Changing an antibody Fv against a DUF2267 domain-containing protein

The target is a DUF2267 domain-containing protein from Arcobacter arenosus.

Target sequence: MPVPPEYRVAQQVFESFMKDAAIECNVQTTHMVYNIVVGVFHTFRRRLAFKEAIEFAYVLPPLILALFIAEWDVEEKQVPFKDREEMTKEVKSVRHEHNFSPDTAIINVATALRKHVNIRDFDNYLSKLSKEAQDYWNTK

Starting Fv, with heavy (H:) and light (L:) chains each numbered sequentially: VH: EVQLVESGGGLVQPGGSLRLSCAASGFSINDFSIHWVRKAPGKGLEWVARIFAGGGTTRYADSVKGRFTISADTSKNTAYLQMNSLRAEDTAVYYCSRDLDLAHAALGYWGQGTLVTVSS VL: DIQMTQSPSSLSASVGDRVTITCRASQDIGYFLAWYQEKPGKAPKLLIYSADDLQSGVPSRFSGSRSGTDFTLTISSLQPEDFATYYCQQLSSPPYTFGQGTKVEIK

In silico complex, binder last:
């Protein structure tokens, strides 16, 4: 039986996303870009209700979805969106000894992610979320 | 460890101006939001303004918008509240405070307050 | 603006009493609510954040809860040092409005 297409290409999509994120963030190692992406994803995830976060994950490619839901304390309480600049300080705090996120990390990761999602499905689901959630992924 | 010290309060006539200072220690104001909250005699707490110095963003209560300006000098680790066109209803103890942590917006740390009296 | 309606405005209670103070938000604010204690001549002190999380150093007799847009601060057994004014504050969106306060007095 053939594997569904999205799983056959999952590793390639993930690697391409990480490469694009590294280029956008101007970092040179897999470890650096991994921590930046984790920071951006988990800072966003923490602002969503559990159901919203799972449904957002559904619009992500399989291995990017896996990264989005990784290391999730499902008992954590939702926190409010702050200004993007404020949330970037939170992004930088993720494993801070190993996190070299630029001040533009959120927009940089958003730019990379939008190249690797079905943009119609992604924007359609975002439109069901708060204005602040939509703004988080806005690349202008 | 975390400390906030307000200064600059005093007596001022209506229509006058006054600048309050909030000197921070134990953390960088570049990393956290600083808020001003006031308590007028016989009234409750009122949120006035906030600044995030790291990104230069500010927010104001409608009651002070256009008259008050919040600012920061990160080299001195100090926030300021410039109060112009002062009115009798601006009489209050003014507190500065900081967010609890990077994720939570609750006001976890407070200064001692400085009194502003607007009276003719 | 989000209005926070706090009740009662004041109450009288005895040491050992269970005290309940409520806040109602004018719209959904999630869990983005904090409770503060204020004593005369002193700065406010954070008691509860995220509606029901106890701040470090705050006695366990204080607790918070949420039901929709209704929030409750409970003091399970009132102590002499708990006579103060209590405020809720919403943290969902600016302006970050406070309730009008509840004064807890000795009966």
């Amino acid at each position: 039986m053939p594997v569904p297409p999205e799983y056959r290409v999952a590793q390639q999509v993930f690697e391409s996303f990480m490469k694009d994120a590294a280029i956008e963030c101007n970092v040179q190692t897999t470890h650096m870009v991994y921590n930046i992406v984790v920071g951006v994803f988990h800072t966003f995830r923490r602002r969503l209700a559990f159901k919203e976060a799972i449904e957002f994950a559904y619009v992500l490619p399989p291995l990017i979805l896996a990264l989005f839901i990784a290391e999730w304390d499902v008992e954590e309480k939702q926190v409010p969106f702050k200004d993007r600049e404020e949330m970037t300080k939170e992004v930088k705090s993720v494993r801070h000894e190993h996190n070299f996120s630029p001040d533009t990390a959120i927009i940089n990761v958003a730019t990379a992610l939008r190249k690797h999602v079905n943009i119609r499905d992604f924007d359609n689901y975002l439109s069901k979320l708060s204005k602040e959630a939509q703004d988080y992924w806005n690349t202008k | 460890e975390v400390q906030l010290v307000e200064s600059g309060g005093g007596l001022v006539q209506p229509g006058g101006s006054l600048r309050l200072s909030c000197a921070a220690s134990g953390f960088s104001i570049n990393d956290f939001s600083i808020h001003w909250v006031r308590k007028a005699p016989g009234k409750g707490l009122e949120w006035v303004a906030r600044i995030f110095a790291g990104g230069g963003t500010t927010r104001y209560a409608d009651s002070v918008k256009g008259r008050f300006t919040i600012s920061a000098d990160t080299s001195k680790n100090t926030a300021y509240l410039q109060m112009n066109s002062l009115r009798a209803e601006d009489t209050a103890v003014y507190y500065c405070s900081r967010d609890l942590d990077l994720a939570h917006a609750a006001l976890g740390y407070w200064g001692q307050g400085t009194l502003v009296t607007v009276s003719s | 603006d989000i209005q926070m309606t706090q009740s009662p405005s004041s109450l009288s209670a005895s040491v050992g009493d269970r005290v309940t103070i409520t806040c109602r938000a004018s719209q959904d604010i999630g869990y983005f609510l904090a409770w503060y204690q204020e004593k005369p001549g002193k700065a406010p002190k954070l008691l509860i954040y995220s509606a029901d999380d106890l701040q470090s150093g705050v006695p366990s007799r204080f607790s918070g809860s949420r039901s929709g847009t209704d929030f409750t601060l409970t003091i399970s057994s009132l102590q002499p040092e708990d006579f103060a004014t209590y405020y809720c504050q919403q943290l969902s969106s600016p302006p970050y409005t406070f309730g009008q306060g509840t004064k807890v007095e000795i009966k």

All structures and binding effects here were predicted from computer models, not measured.

The first variant combined H:F52K in CDR-H2 with H:H104L in CDR-H3, and its predicted affinity was lower. Neither it nor the starting design settled into a reliable pose, so contacts could not explain the difference. The start remained the incumbent, the best design so far.

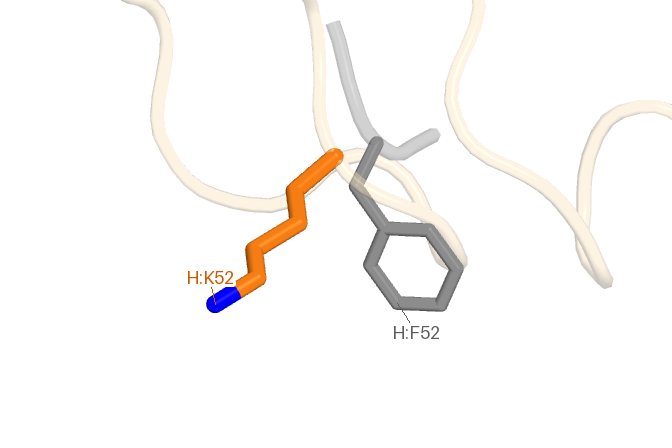
H:F52K, with the old binder laid onto the new pose and no target residue near enough to draw; close-ups show old side chains in gray, new ones in orange and target residues in blue. In every panel, a dashed line is a polar contact in that particular model; the text goes by what most predictions agree on, which may be fewer bonds.

With H:T57Y in CDR-H2, computed binding went down. A small hydroxyl side chain had become a bulky ring, but the Fv's placement was again too uncertain to suggest a cause.

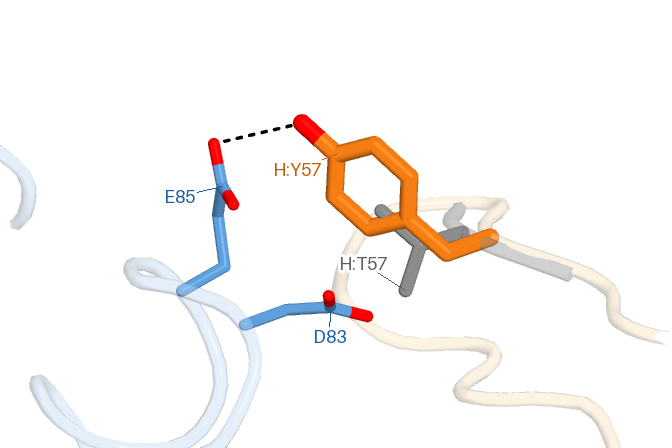
H:T57Y with target D83 and E85.

L:F32L in CDR-L1 made predicted affinity much higher. A credible pose emerged, with the leucine resting against V79 and P80 in a target loop (target residues carry no prefix). These nonpolar residues probably accommodated a compact aliphatic side chain better than an aromatic ring. This variant became the incumbent.

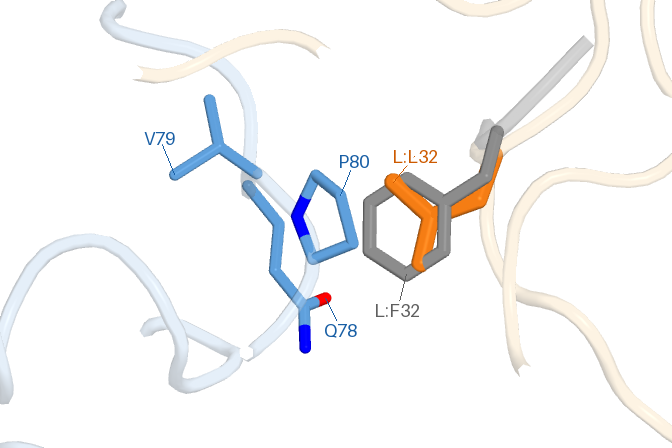
L:F32L with target Q78, V79 and P80.

For L:D52Y in CDR-L2, the predicted effect was strongly negative. The aspartate had formed a salt bridge with target K77, and with tyrosine the model could no longer place the Fv reliably. Losing the negative charge opposite that lysine was a likely cause.

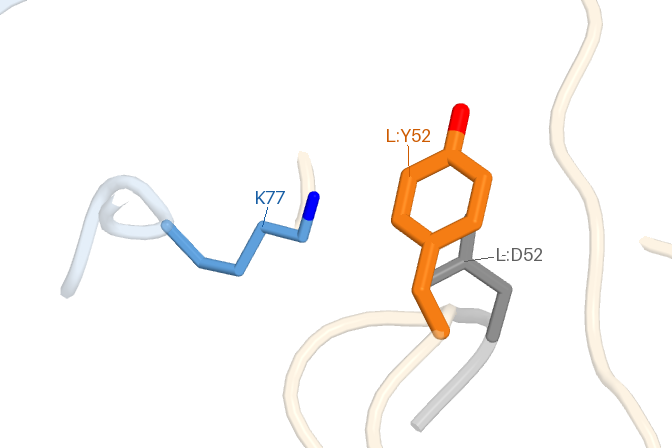
L:D52Y with target K77.

Pairing L:G30N in CDR-L1 with L:L91Y in CDR-L3 improved predicted binding. Glycine had made no lasting contact, whereas asparagine lay against target Q78 and hydrogen-bonded to it, as two amide-bearing residues readily can. Tyrosine packed against P80, which leucine had only grazed. Either could have supplied the gain, and both entered the incumbent.

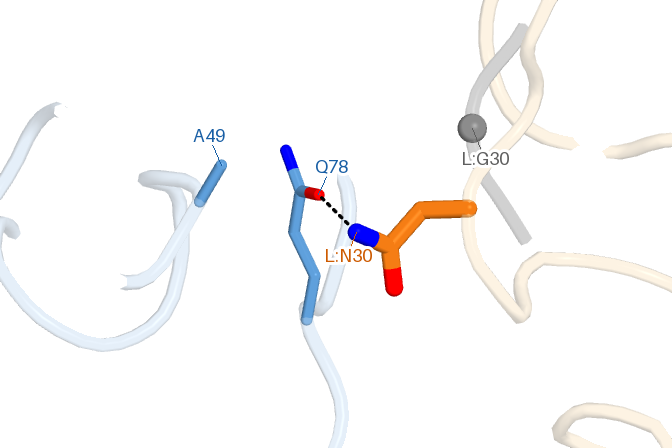
L:G30N with target A49 and Q78.

The combination of H:S33A, H:G54D and H:L102H, one in each heavy-chain CDR, was far inferior by the score. In the incumbent, H:S33 hydrogen-bonded to target E86, H:G54 had no stable partner, and H:L102 made a backbone hydrogen bond to K82 while packing against K89. The variant had no dependable pose, and no single change could be blamed.

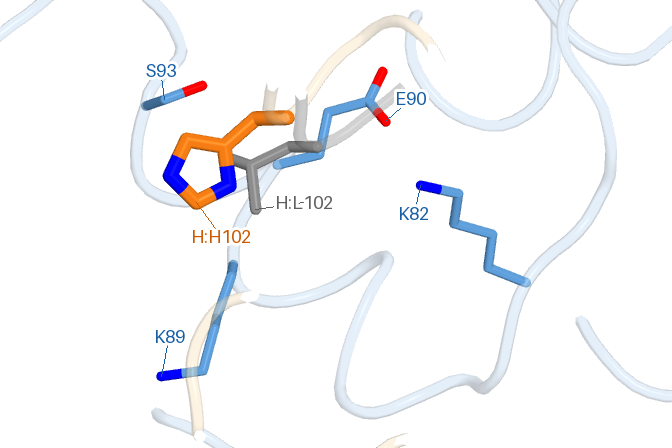
H:L102H, laid onto the earlier design's pose, with target K82, K89, E90 and S93.

When L:S50T, L:D52G and L:S92T were made together, computed binding went down sharply. L:S50 had lain against target K77 with a backbone hydrogen bond, L:D52 had paired with its charge, and L:S92 had just brushed P80. The pose became uncertain, as it had when L:D52 was replaced before, again suggesting that K77 needed this acidic partner.

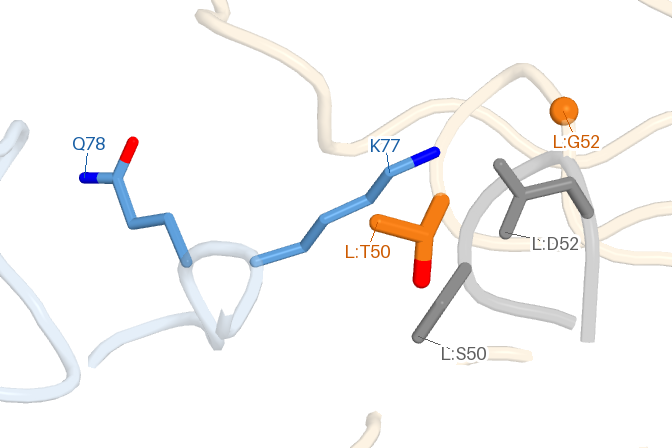
L:S50T and L:D52G with target K77 and Q78.

H:G54D and H:L102H were then tried without the change at H:S33, and predicted affinity was much lower. No convincing pose formed, although the serine that bonded to E86 was still present. The pair was therefore enough to cause a loss in this incumbent, though their separate effects were unknown.

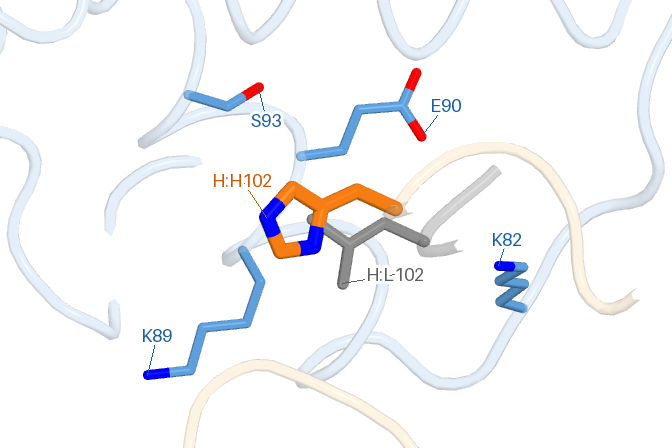
H:L102H with target K82, K89, E90 and S93.

A variant carrying H:D31G, H:G55L and H:A105R had greatly reduced predicted binding. It removed a CDR-H1 salt bridge to target K89 and enlarged two small residues that had lightly touched the target, H:G55 at E85 and H:A105 at P80 and K82. Lost charge pairing, crowding or an arginine near K82 could each have left the pose unresolved.

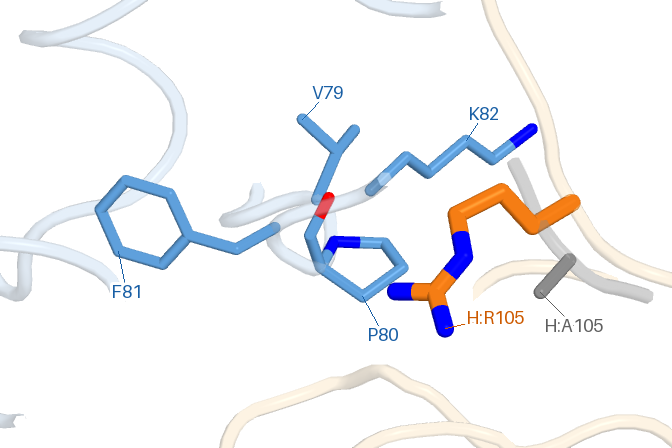
H:A105R, laid onto the earlier design's pose, with target V79, P80, F81 and K82.

Next came H:F52H, H:L102W and L:L32Y, whose joint predicted effect was heavily negative. H:F52 had spread across target E85, E86 and K89 on a helix, H:L102 had met K82 and K89, and L:L32 had covered V79 and P80. The variant lacked a reliable pose. Returning a ring to L:32 may have undone the earlier gain, but that change was not isolated.

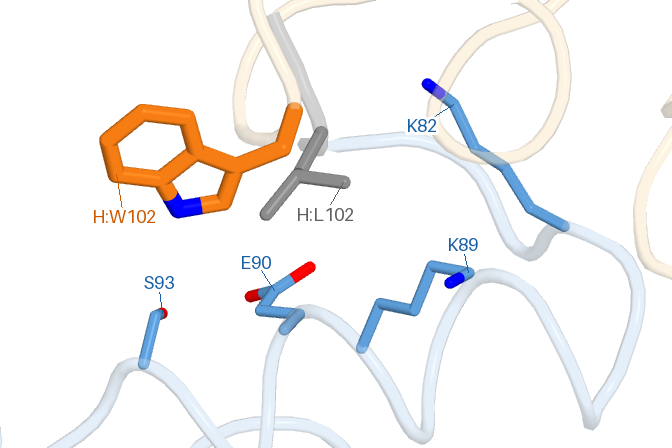
H:L102W, laid onto the earlier design's pose, with target K82, K89, E90 and S93.

With H:L102F, L:N30L and L:D52Y, computed binding fell steeply. Besides placing a ring where leucine had met K89, the variant removed the groups that bonded to Q78 and K77, and its placement was uncertain. L:D52Y had already been costly alone, so this said little about the other two changes.

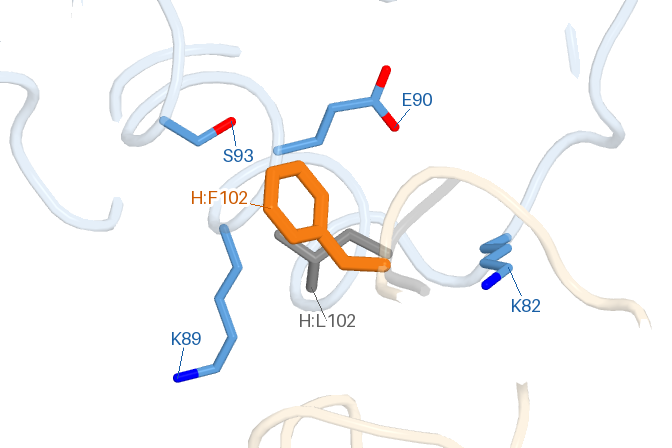
H:L102F, laid onto the earlier design's pose, with target K82, K89, E90 and S93.

L:N30L together with L:S50E proved far inferior by the score. Leucine could not reproduce the asparagine's side-chain hydrogen bonding at Q78, and glutamate may have been too long for the serine's place against K77, despite its complementary charge. No trustworthy pose remained to distinguish these explanations.

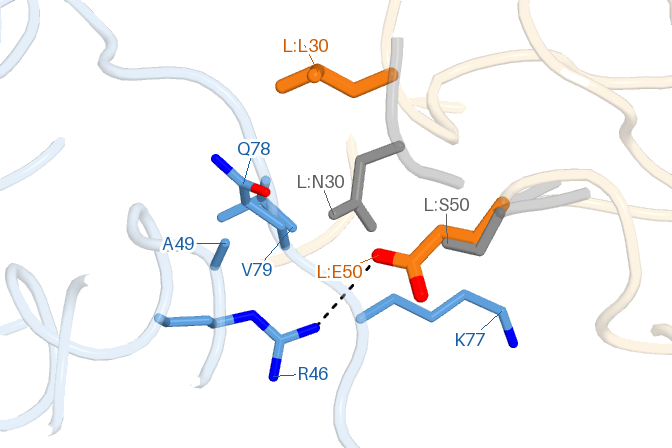
L:N30L and L:S50E with target R46, A49, K77, Q78 and V79.

H:S33T and H:T57P together left predicted affinity much lower. Threonine at H:33 preserved the hydrogen bond to target E86. Proline at H:57 still lay against D83 but lost the hydrogen bond to it. Having neither a hydroxyl nor a backbone NH to offer a carboxylate, proline was the likelier culprit.

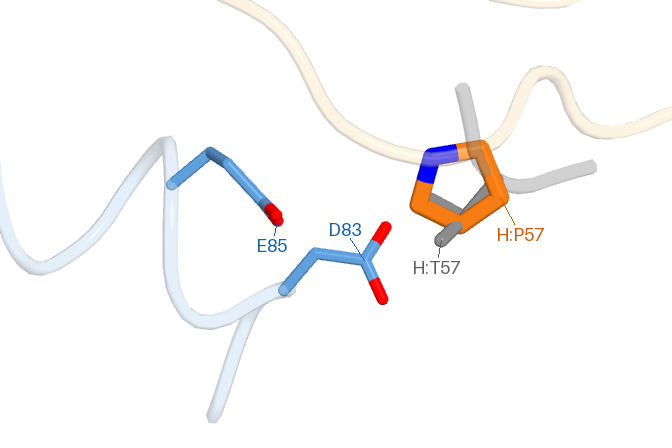
H:T57P with target D83 and E85.

Another variant joined H:S33A and H:L102H with the reversion L:Y91L, and computed binding went up. Histidine kept the backbone hydrogen bond to K82 and packed against E90 as well as K89, perhaps suiting this charged helix better than leucine. However, alanine gave up the hydrogen bond to E86, L:L91 only grazed P80, and H:R50 lost a salt bridge to D83. The contacts thus did not readily explain the gain. All three changes entered the incumbent, although both heavy-chain changes had appeared in losing combinations.

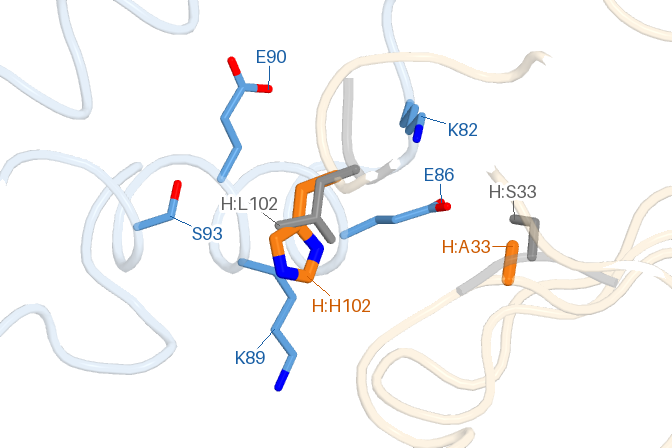
H:L102H and H:S33A with target K82, E86, K89, E90 and S93.

Replacing three aspartates through H:D31Y, H:D101S and L:D53G reduced predicted binding greatly. H:D31 and L:D53 had formed salt bridges with target K89 and K77, respectively, and H:D101 had made a backbone hydrogen bond to K82. The pose became unreliable, plausibly because so much negative charge had been removed opposite these lysines.

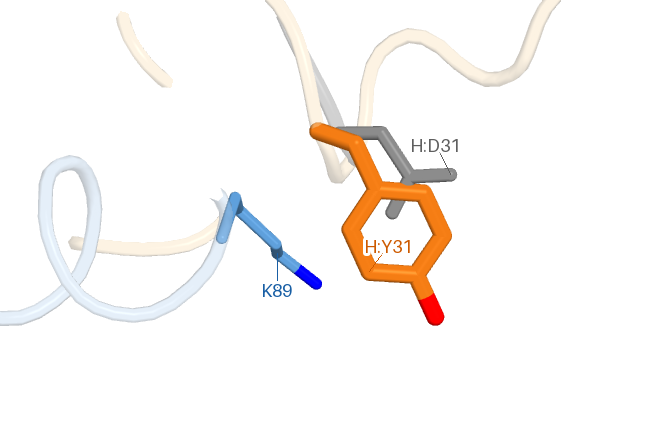
H:D31Y, laid onto the earlier design's pose, with target K89.

For H:G54D, H:L100M and L:P94Y together, the predicted effect was positive. The new aspartate formed a salt bridge with target K89, while the other two positions had no persistent contact before or after. H:R50 also regained its salt bridge to D83, and H:T57 gained a backbone hydrogen bond to that residue. The added charge pairs offered a plausible explanation, though no change was isolated. H:G54D and H:L102H, unfavorable together earlier, now coexisted in a new incumbent, suggesting that their effect depended on the surrounding sequence.

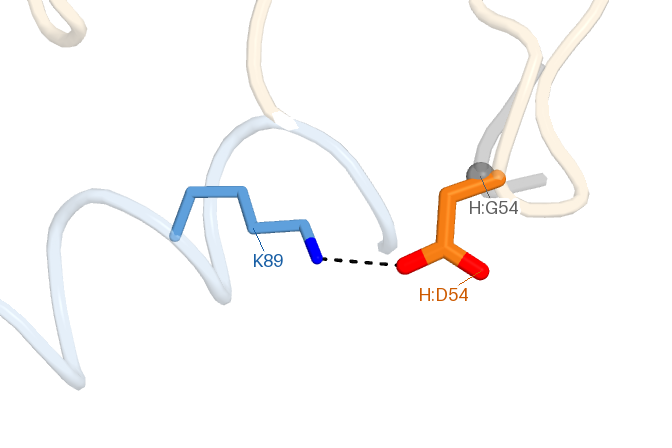
H:G54D with target K89.

That variant was the best overall, with a confidently modelled interface and much higher predicted affinity than the start. It carried H:S33A, H:G54D, H:L100M, H:L102H, L:G30N, L:F32L and L:P94Y.

Final sequence: VH: EVQLVESGGGLVQPGGSLRLSCAASGFSINDFAIHWVRKAPGKGLEWVARIFADGGTTRYADSVKGRFTISADTSKNTAYLQMNSLRAEDTAVYYCSRDMDHAHAALGYWGQGTLVTVSS VL: DIQMTQSPSSLSASVGDRVTITCRASQDINYLLAWYQEKPGKAPKLLIYSADDLQSGVPSRFSGSRSGTDFTLTISSLQPEDFATYYCQQLSSYPYTFGQGTKVEIK

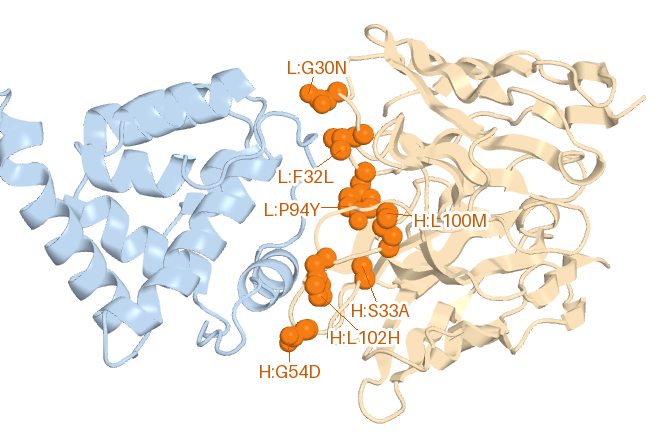
The final complex, with the target in pale blue, the binder in pale orange and side chains that differ from the start as orange spheres.

Against this target, the predictions favor a binder that spans the loop from K77 to D83 and the adjoining helix through E90. The lysines call for acidic partners: L:D52 and L:D53 for K77, H:D99 for K82 (although it also sits near the like charge of E86), and H:D31 and H:D54 for K89. The acidic D83 and E86 pair with H:R50, and D83 also takes hydrogen bonds from H:T57.

Around V79 and P80, the predictions favor a compact nonpolar side chain at L:32, the site of the only gain from a single change, with H:A103 and H:H104 also covering V79. An amide at L:30 suits Q78, while L:Y31 and a small L:S50 lie against K77. On the helix, H:F52 and H:H102 supply rings for packing, and CDR-H3 holds K82 through backbone hydrogen bonds.

The predictions argue against removing the aspartates that face lysines, particularly L:D52, and against an aromatic ring at L:32. With less certainty, they also disfavor proline or tyrosine at H:57, leucine at L:30, and phenylalanine or tryptophan at H:102.